# Shaping a minibinder against a YqcC-like domain

The target is a YqcC-like domain-containing protein, or possibly one domain of it. Its binding site spans helices and loops, with aromatic and aliphatic side chains bordered by charged ones.

Target sequence: MKLLLVELKQQLKKYSLWQQHAPDAAALSSQQPFAVDTLEPQEWLQWIFIARMESLIEAGGDTPKGFEITPYFEEVWKLRPELAEVLTVLKQIDEAAK

Starting minibinder, 68 residues: PESLWDFAEELAEKYKESGNIDDYIFGFGLIGAEFRRRLDRMSDEEDKERFRETFLEVMEYYIELARQ

A model of the two together, with the target as the first chain:
């Protein structure tokens, strides 16, 4: 899992999907309806998924099993064939999560 | 669950009760896994396309629930 997260970050940077500054922290934990817009797919990957998965690995914990994140990204990026390499890494992450 | 909507609602309630971001992330992926399992059992391409559209609506609903 750890190396796959490194590869995912590299692919997001390659396609200019990686952000240097976090979105508004209220977007990630807000309890108010007006506080945030919906995160873009790549923002969810960077600031929610990758951030939390790396934190779990650093804590020496097992990463969860039985989930698949690729199906969502295949649909939202189906008109962006240039992102096929990103989808390949996501499929590897899903396979490792089996 | 009888539908992806029912499944997403159950997972959303689990996250709302726990306040744990892990429940949100894993719920996101569990809906994706259930979608994939059901899609792989389908043969009619028009039914598959309608199911993909439903999946996106379910995921947008689920993502929006995490904002509270």
């Amino acid at each position: 899992m750890k190396l796959l997260l490194v590869e995912l970050k590299q692919q997001l940077k390659k396609y200019s999907l990686w952000q240097q500054h976090a979105p508004d922290a209220a977007a990630l934990s807000s309890q108010q309806p007006f506080a945030v817009d919906t995160l873009e797919p790549q923002e969810w990957l960077q600031w929610i998924f990758i951030a939390r998965m790396e934190s779990l690995i650093e804590a020496g914990g097992d990463t969860p099993k039985g989930f698949e994140i690729t199906p969502y990204f295949e649909e939202v990026w189906k008109l962006r064939p240039e992102l096929a390499e990103v989808l390949t890494v996501l499929k590897q992450i899903d396979e490792a999560a089996k | 669950p009888e539908s992806l909507w029912d499944f997403a609602e159950e997972l959303a309630e689990k996250y709302k009760e726990s306040g744990n971001i892990d429940d949100y992330i894993f719920g996101f992926g569990l809906i994706g896994a259930e979608f994939r399992r059901r899609l792989d059992r389908m043969s009619d391409e028009e039914d598959k396309e309608r199911f993909r559209e439903t999946f996106l609506e379910v995921m947008e609903y689920y993502i929006e629930l995490a904002r509270q």

None of these binders has been made or tested, so every structure and binding effect here is a prediction.

At the start, the binder's second helix lays Y24, I25 and F28 against a hydrophobic patch that includes target W44, I48 and F49. Its third helix covers target P71, Y72 and E75. Each variant makes substitutions in the template, meaning the best binder so far.

## 1. F26Y and Q68N

True or false: with F26Y and Q68N, the binder no longer binds as well as the template? False; it is predicted to bind about as well.

Binder position 26 stays aromatic but trades target P64 for the nearby F67. At the binder's tail, N68 only grazes target S30, as the glutamine does. Neither substitution is kept.

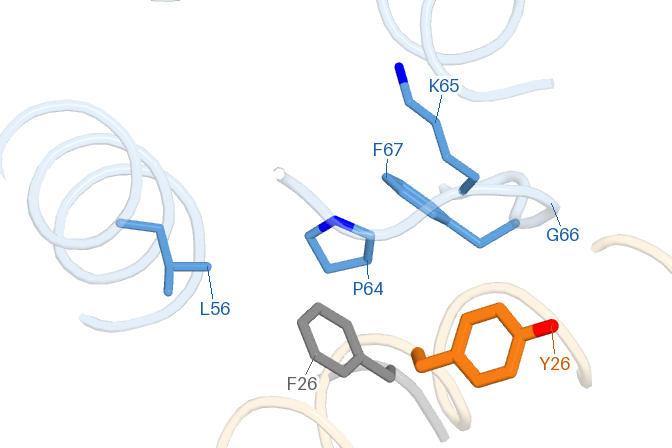
F26Y beside target P64 and F67, with the old side chain in gray, the new one in orange and target residues in blue. Dashes in these pictures mark polar contacts in a single prediction; the text counts only contacts that most of the models share.

## 2. R36K

Imagine a binder that differs from the template only by R36K. How would its affinity compare? The computed affinity is roughly unchanged.

Binder R36 forms salt bridges with target E68 and E74, whereas the shorter lysine rests against target P71. The bridges seem dispensable here, or new contacts from binder I21 and I63 may offset their loss. R36 stays.

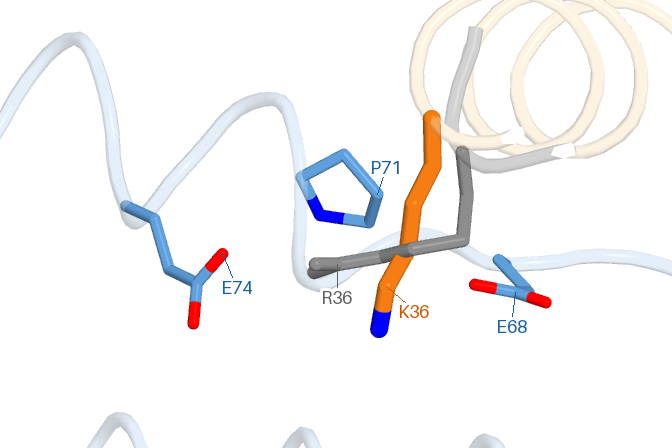
R36K with target E68, P71 and E74.

## 3. F35L and R67M

If F35L and R67M were adopted, would they be worth keeping? No, predicted binding declines.

Binder F35 lies against target P71, which the smaller leucine hardly reaches. Binder R67 hydrogen-bonds to the backbone of target V36, while methionine finds no lasting partner. Either loss could be responsible, and the template stands.

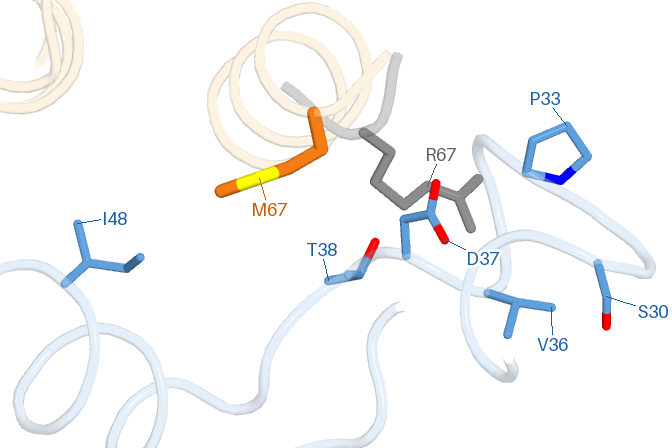
R67M near target V36, D37 and T38.

## 4. F26R and F28E

True or false: F26R and F28E weaken binding? True, the binder is predicted to bind far less well.

In the template, F26 touches target P64, and F28 nestles among target W44, I69, Y72 and F73. The variant cannot be placed reliably, so its contacts are unknown. Burying a charge in that hydrophobic cluster is a likely cost, though F26R may contribute. Both are dropped.

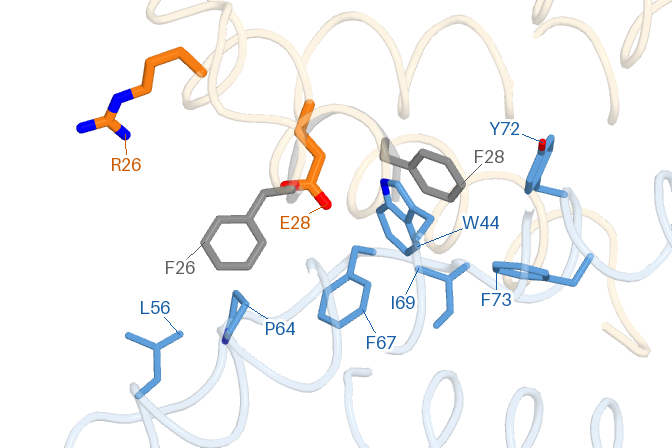
F28E and F26R laid onto the template's pose, with target W44, P64, F67 and Y72.

## 5. F26L

Suppose F26L is the only change. Where does affinity land? It is predicted to be higher than the template's.

Binder L26 meets target F67 instead of P64. Elsewhere, binder I21 reaches target R52 and binder I63 reaches target W44, while binder D22, A33 and R36 lose some packing. Tyrosine also reaches target F67 without a benefit, so leucine's smaller, branched shape may simply fit this loop better. F26L joins the template.

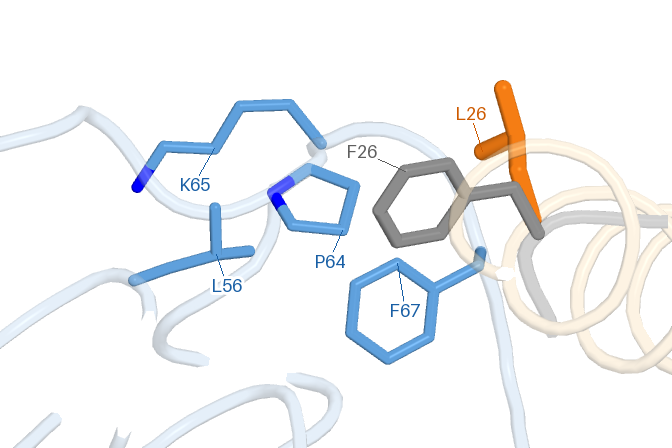
F26L with target L56, P64, K65 and F67.

## 6. G32S and E64R

Would G32S and E64R earn a place in the binder? Yes, modelled binding improves.

Binder G32 only skims the target, but serine, with its small hydroxyl-bearing side chain, hydrogen-bonds to the backbone of target E68 and Y72. On the third helix, R64 settles against target D37 and T38, which the glutamate scarcely reaches; a positive charge plausibly suits that aspartate. Their contributions cannot be separated, and both enter the template.

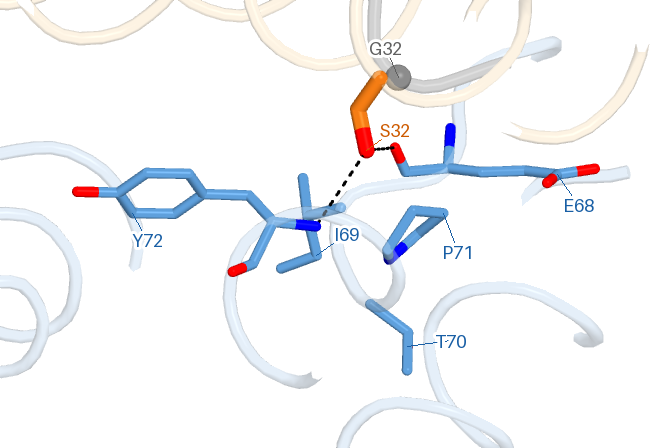
G32S beside the target stretch from E68 to Y72.

## 7. F28W and R67E

True or false: with F28W and R67E, the binder falls short of the template? True, predicted binding is much weaker.

Binder W28 keeps the phenylalanine's partners, and E67 hydrogen-bonds to the backbone of target L39 in place of V36. However, binder S32 loses its hydrogen bonds and L26 leaves target F67. The larger ring may lift the second helix, or the new acid may sit poorly near target D37. Neither is kept.

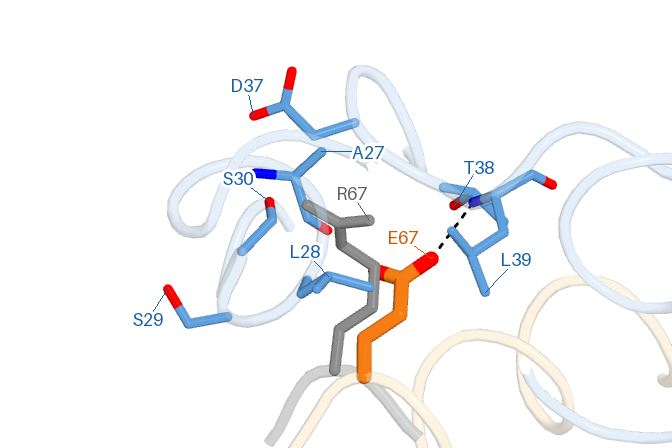
R67E with target L28, D37, T38 and L39.

## 8. S32W

Picture the template with S32W alone. How would its affinity compare? It is expected to be far lower.

Binder S32 sits close against the backbone of target E68 and Y72. With tryptophan there, no dependable bound arrangement emerges. A space that accepts glycine or serine probably has no room for an indole ring, and S32 stays.

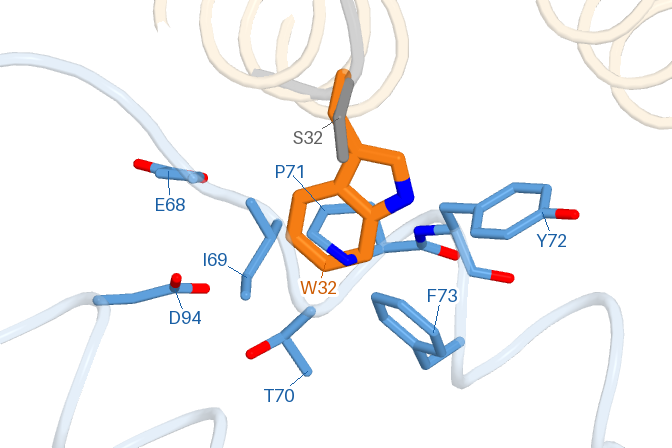
S32W laid onto the template's pose, among target E68, I69, P71 and Y72.

## 9. F28T and F55I

Are F28T and F55I worth adopting? No, predicted binding falls steeply.

Binder F28 and F55 both contact target Y72, one from each helix, and F55 also covers target P71 and E75. The variant's position on the target is too uncertain to read contacts from. The smaller, beta-branched side chains probably leave the interface underfilled, though the blame cannot be divided. Both phenylalanines remain.

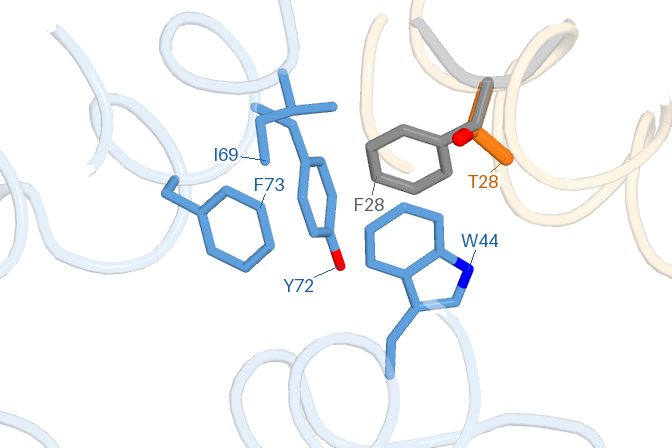
F28T laid onto the template's pose, with target W44, I69, Y72 and F73.

## 10. A33E and F55N

True or false: A33E and F55N cost the binder affinity? True, and the computed loss is large.

Binder E33 touches target E68 as the alanine does, but now brings two negative charges together. Binder N55 gives up the phenylalanine's hold on target P71, Y72 and E75. Repulsion and lost packing are both plausible causes, and the template is unchanged.

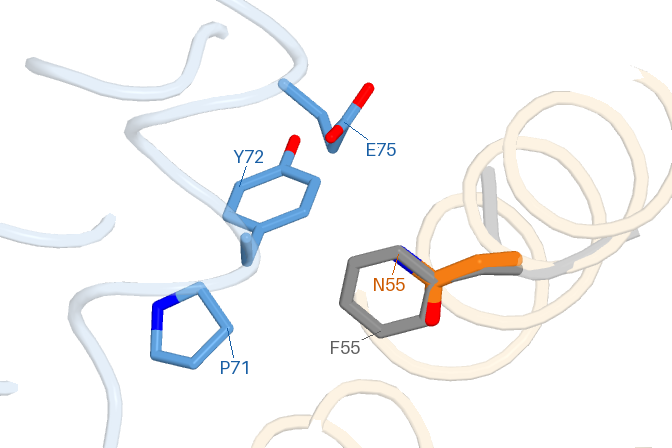
F55N with target P71, Y72 and E75.

## 11. M59W and A66Q

Imagine changing only M59W and A66Q. What happens to affinity? It is predicted to drop sharply.

Binder W59 keeps methionine's contact with target Y72 and adds target W44, but binder Y24 loses target W44 and I48. The bulky ring may be crowding the tyrosine out. Binder position 66 goes from a faint brush with target I48 to no stable contact. Both substitutions are discarded.

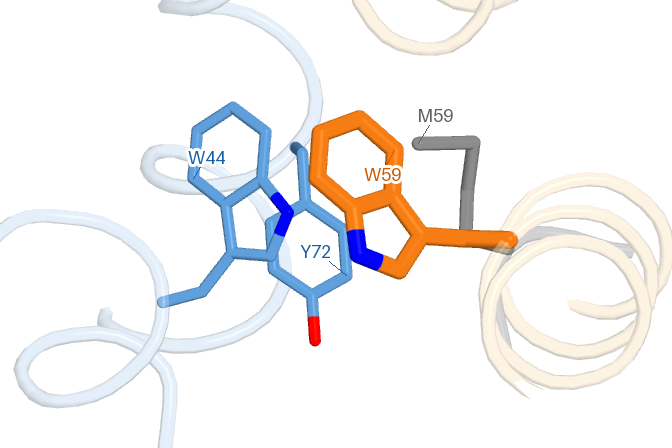
M59W with target W44 and Y72.

## 12. G29N

If G29N were adopted, would it help? No, modelled binding declines greatly.

Binder G29 makes a backbone-to-backbone hydrogen bond with target E68. Asparagine leans on target F67 and E68 instead, and that bond disappears, along with the one from binder S32 to target E68. Having no side chain probably lets glycine bring the backbones together, and it stays.

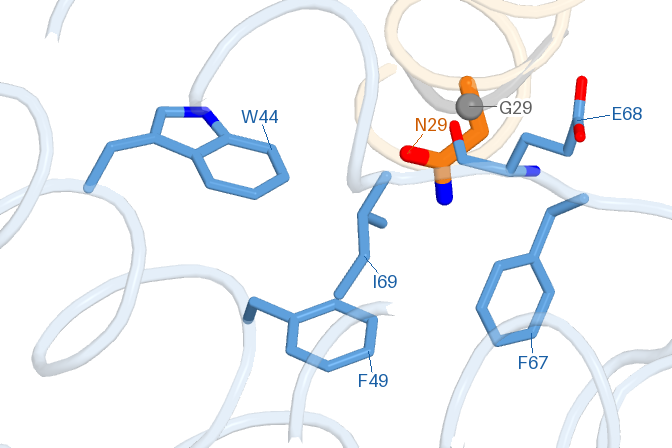
G29N beside target F67, E68 and I69.

## 13. M59I and R67A

True or false: with M59I and R67A, the binder no longer matches the template? True, it is predicted to bind less well.

Binder I59 still touches target Y72. A67 surrenders arginine's contacts with target L28, V36, T38 and L39, and only grazes target F34. Binder S32 also loses its hydrogen bonds, suggesting a wider shift that either substitution could cause. The pair is set aside.

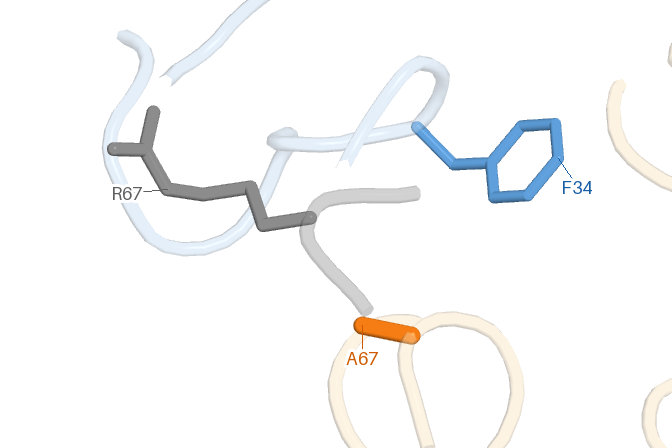
R67A near target F34, with the old binder laid onto the new pose.

## 14. M59L

Consider M59L on its own. How does affinity compare with the template's? The predicted affinity is far lower.

Leucine and methionine both contact target Y72, so that contact does not explain the result. Farther away, binder S32 loses its hydrogen bonds and F35 leaves target E75. Methionine's flexible, unbranched chain may allow a fit that leucine, isoleucine and tryptophan do not. M59 remains.

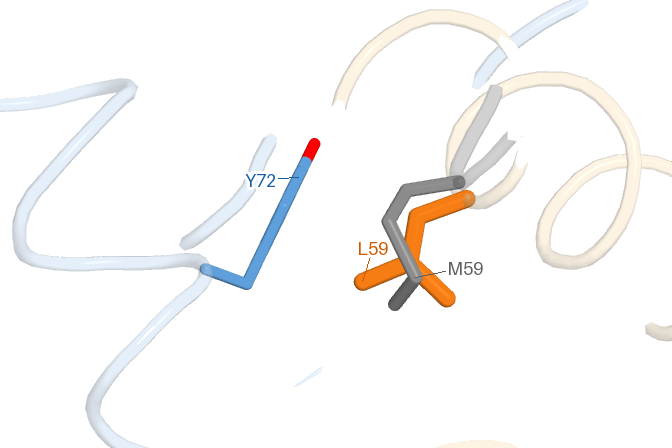
M59L with target Y72.

## 15. I63V

Would I63V be worth keeping? Not especially; predicted binding barely changes.

Binder I63 contacts target L39, W44 and Y72. Valine, one carbon smaller, keeps the first two and lets go of the tyrosine, a contact that seems to add little from this position. The template stands.

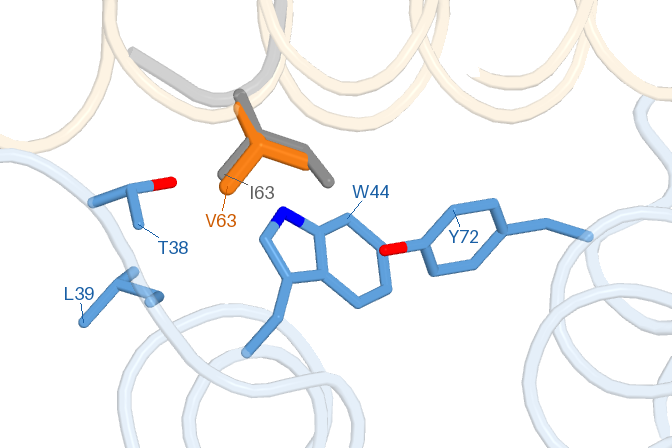
I63V with target T38, L39, W44 and Y72.

## 16. I63Q and R67A

True or false: I63Q and R67A leave the binder weaker than the template? False; it is now predicted to bind better.

Binder Q63 leaves target L39, W44 and Y72 for target D37. A67 also settles against that aspartate, giving up arginine's contacts, and binder Y24 gains target V36. Since R67A also appears in a losing pair, its effect may depend on its neighbours, or the glutamine may supply the gain. Both join the template.

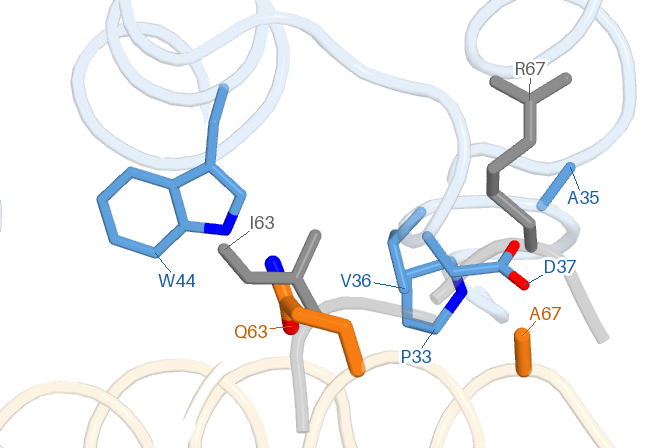
I63Q and R67A near target V36, D37 and W44, with the old binder laid onto the new pose.

## 17. Q63L

Imagine this template with only Q63L. How would its affinity compare? The computed affinity is lower.

Binder L63 turns from target D37 back to W44 and Y72, and binder Y24 loses target V36. Despite the added hydrophobic contact, the polar glutamine appears to suit this edge better, at least alongside binder A67. Q63 stays.

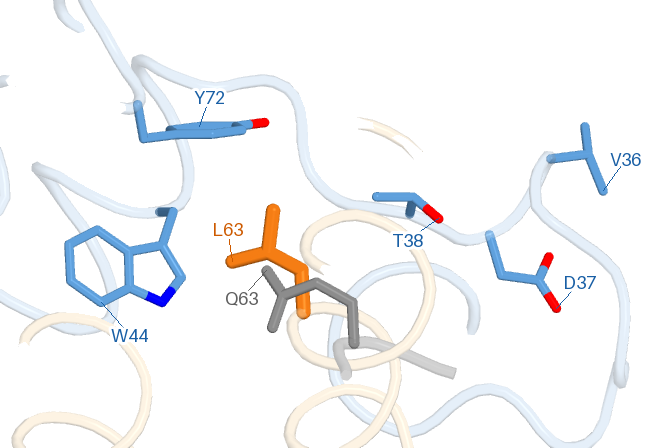
Q63L with target V36, D37, W44 and Y72.

## What this target wants from a binder

The best design is variant 16, which carries F26L, G32S, I63Q, E64R and R67A. It is predicted to bind far better than the starting design, with a confidently modelled interface.

Final sequence: PESLWDFAEELAEKYKESGNIDDYILGFGLISAEFRRRLDRMSDEEDKERFRETFLEVMEYYQRLAAQ

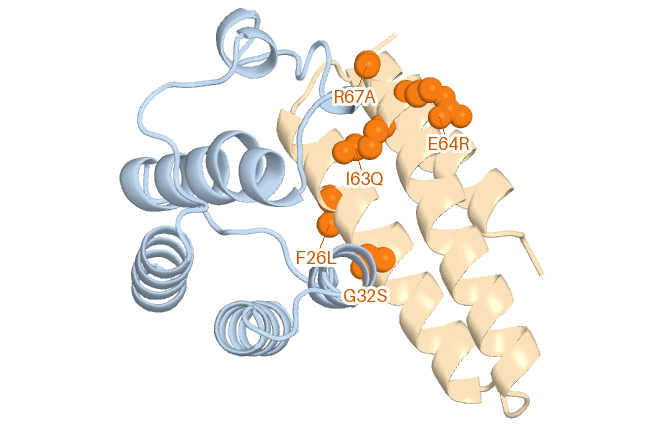
The final complex, with the target in pale blue, the binder in pale orange and side chains that differ from the start as orange spheres.

The predictions favor a hydrophobic centre, with binder Y24, I25 and F28 over target W44, I48, F49 and I69, and binder F55, L56 and M59 around target Y72. Shape matters as well as hydrophobicity: leucine beats phenylalanine at binder position 26, while methionine far outdoes leucine at 59.

They also favor a close approach to the backbone at target E68, with glycine at binder position 29 and a small hydrogen-bonding serine at 32. At the rim, binder D22, R36, E49 and R52 form salt bridges with target R52, E68, K78 and E75, respectively, though lysine does about as well at 36. Near target D37, the preferred binder combination is Q63, R64 and A67, of which only the glutamine is compared on its own.

The changes to avoid in the binder are added bulk at 29 or 32 and replacement of M59. Paired substitutions also argue, less directly, against replacing F28 or F55 and against an acid at 33, next to target E68.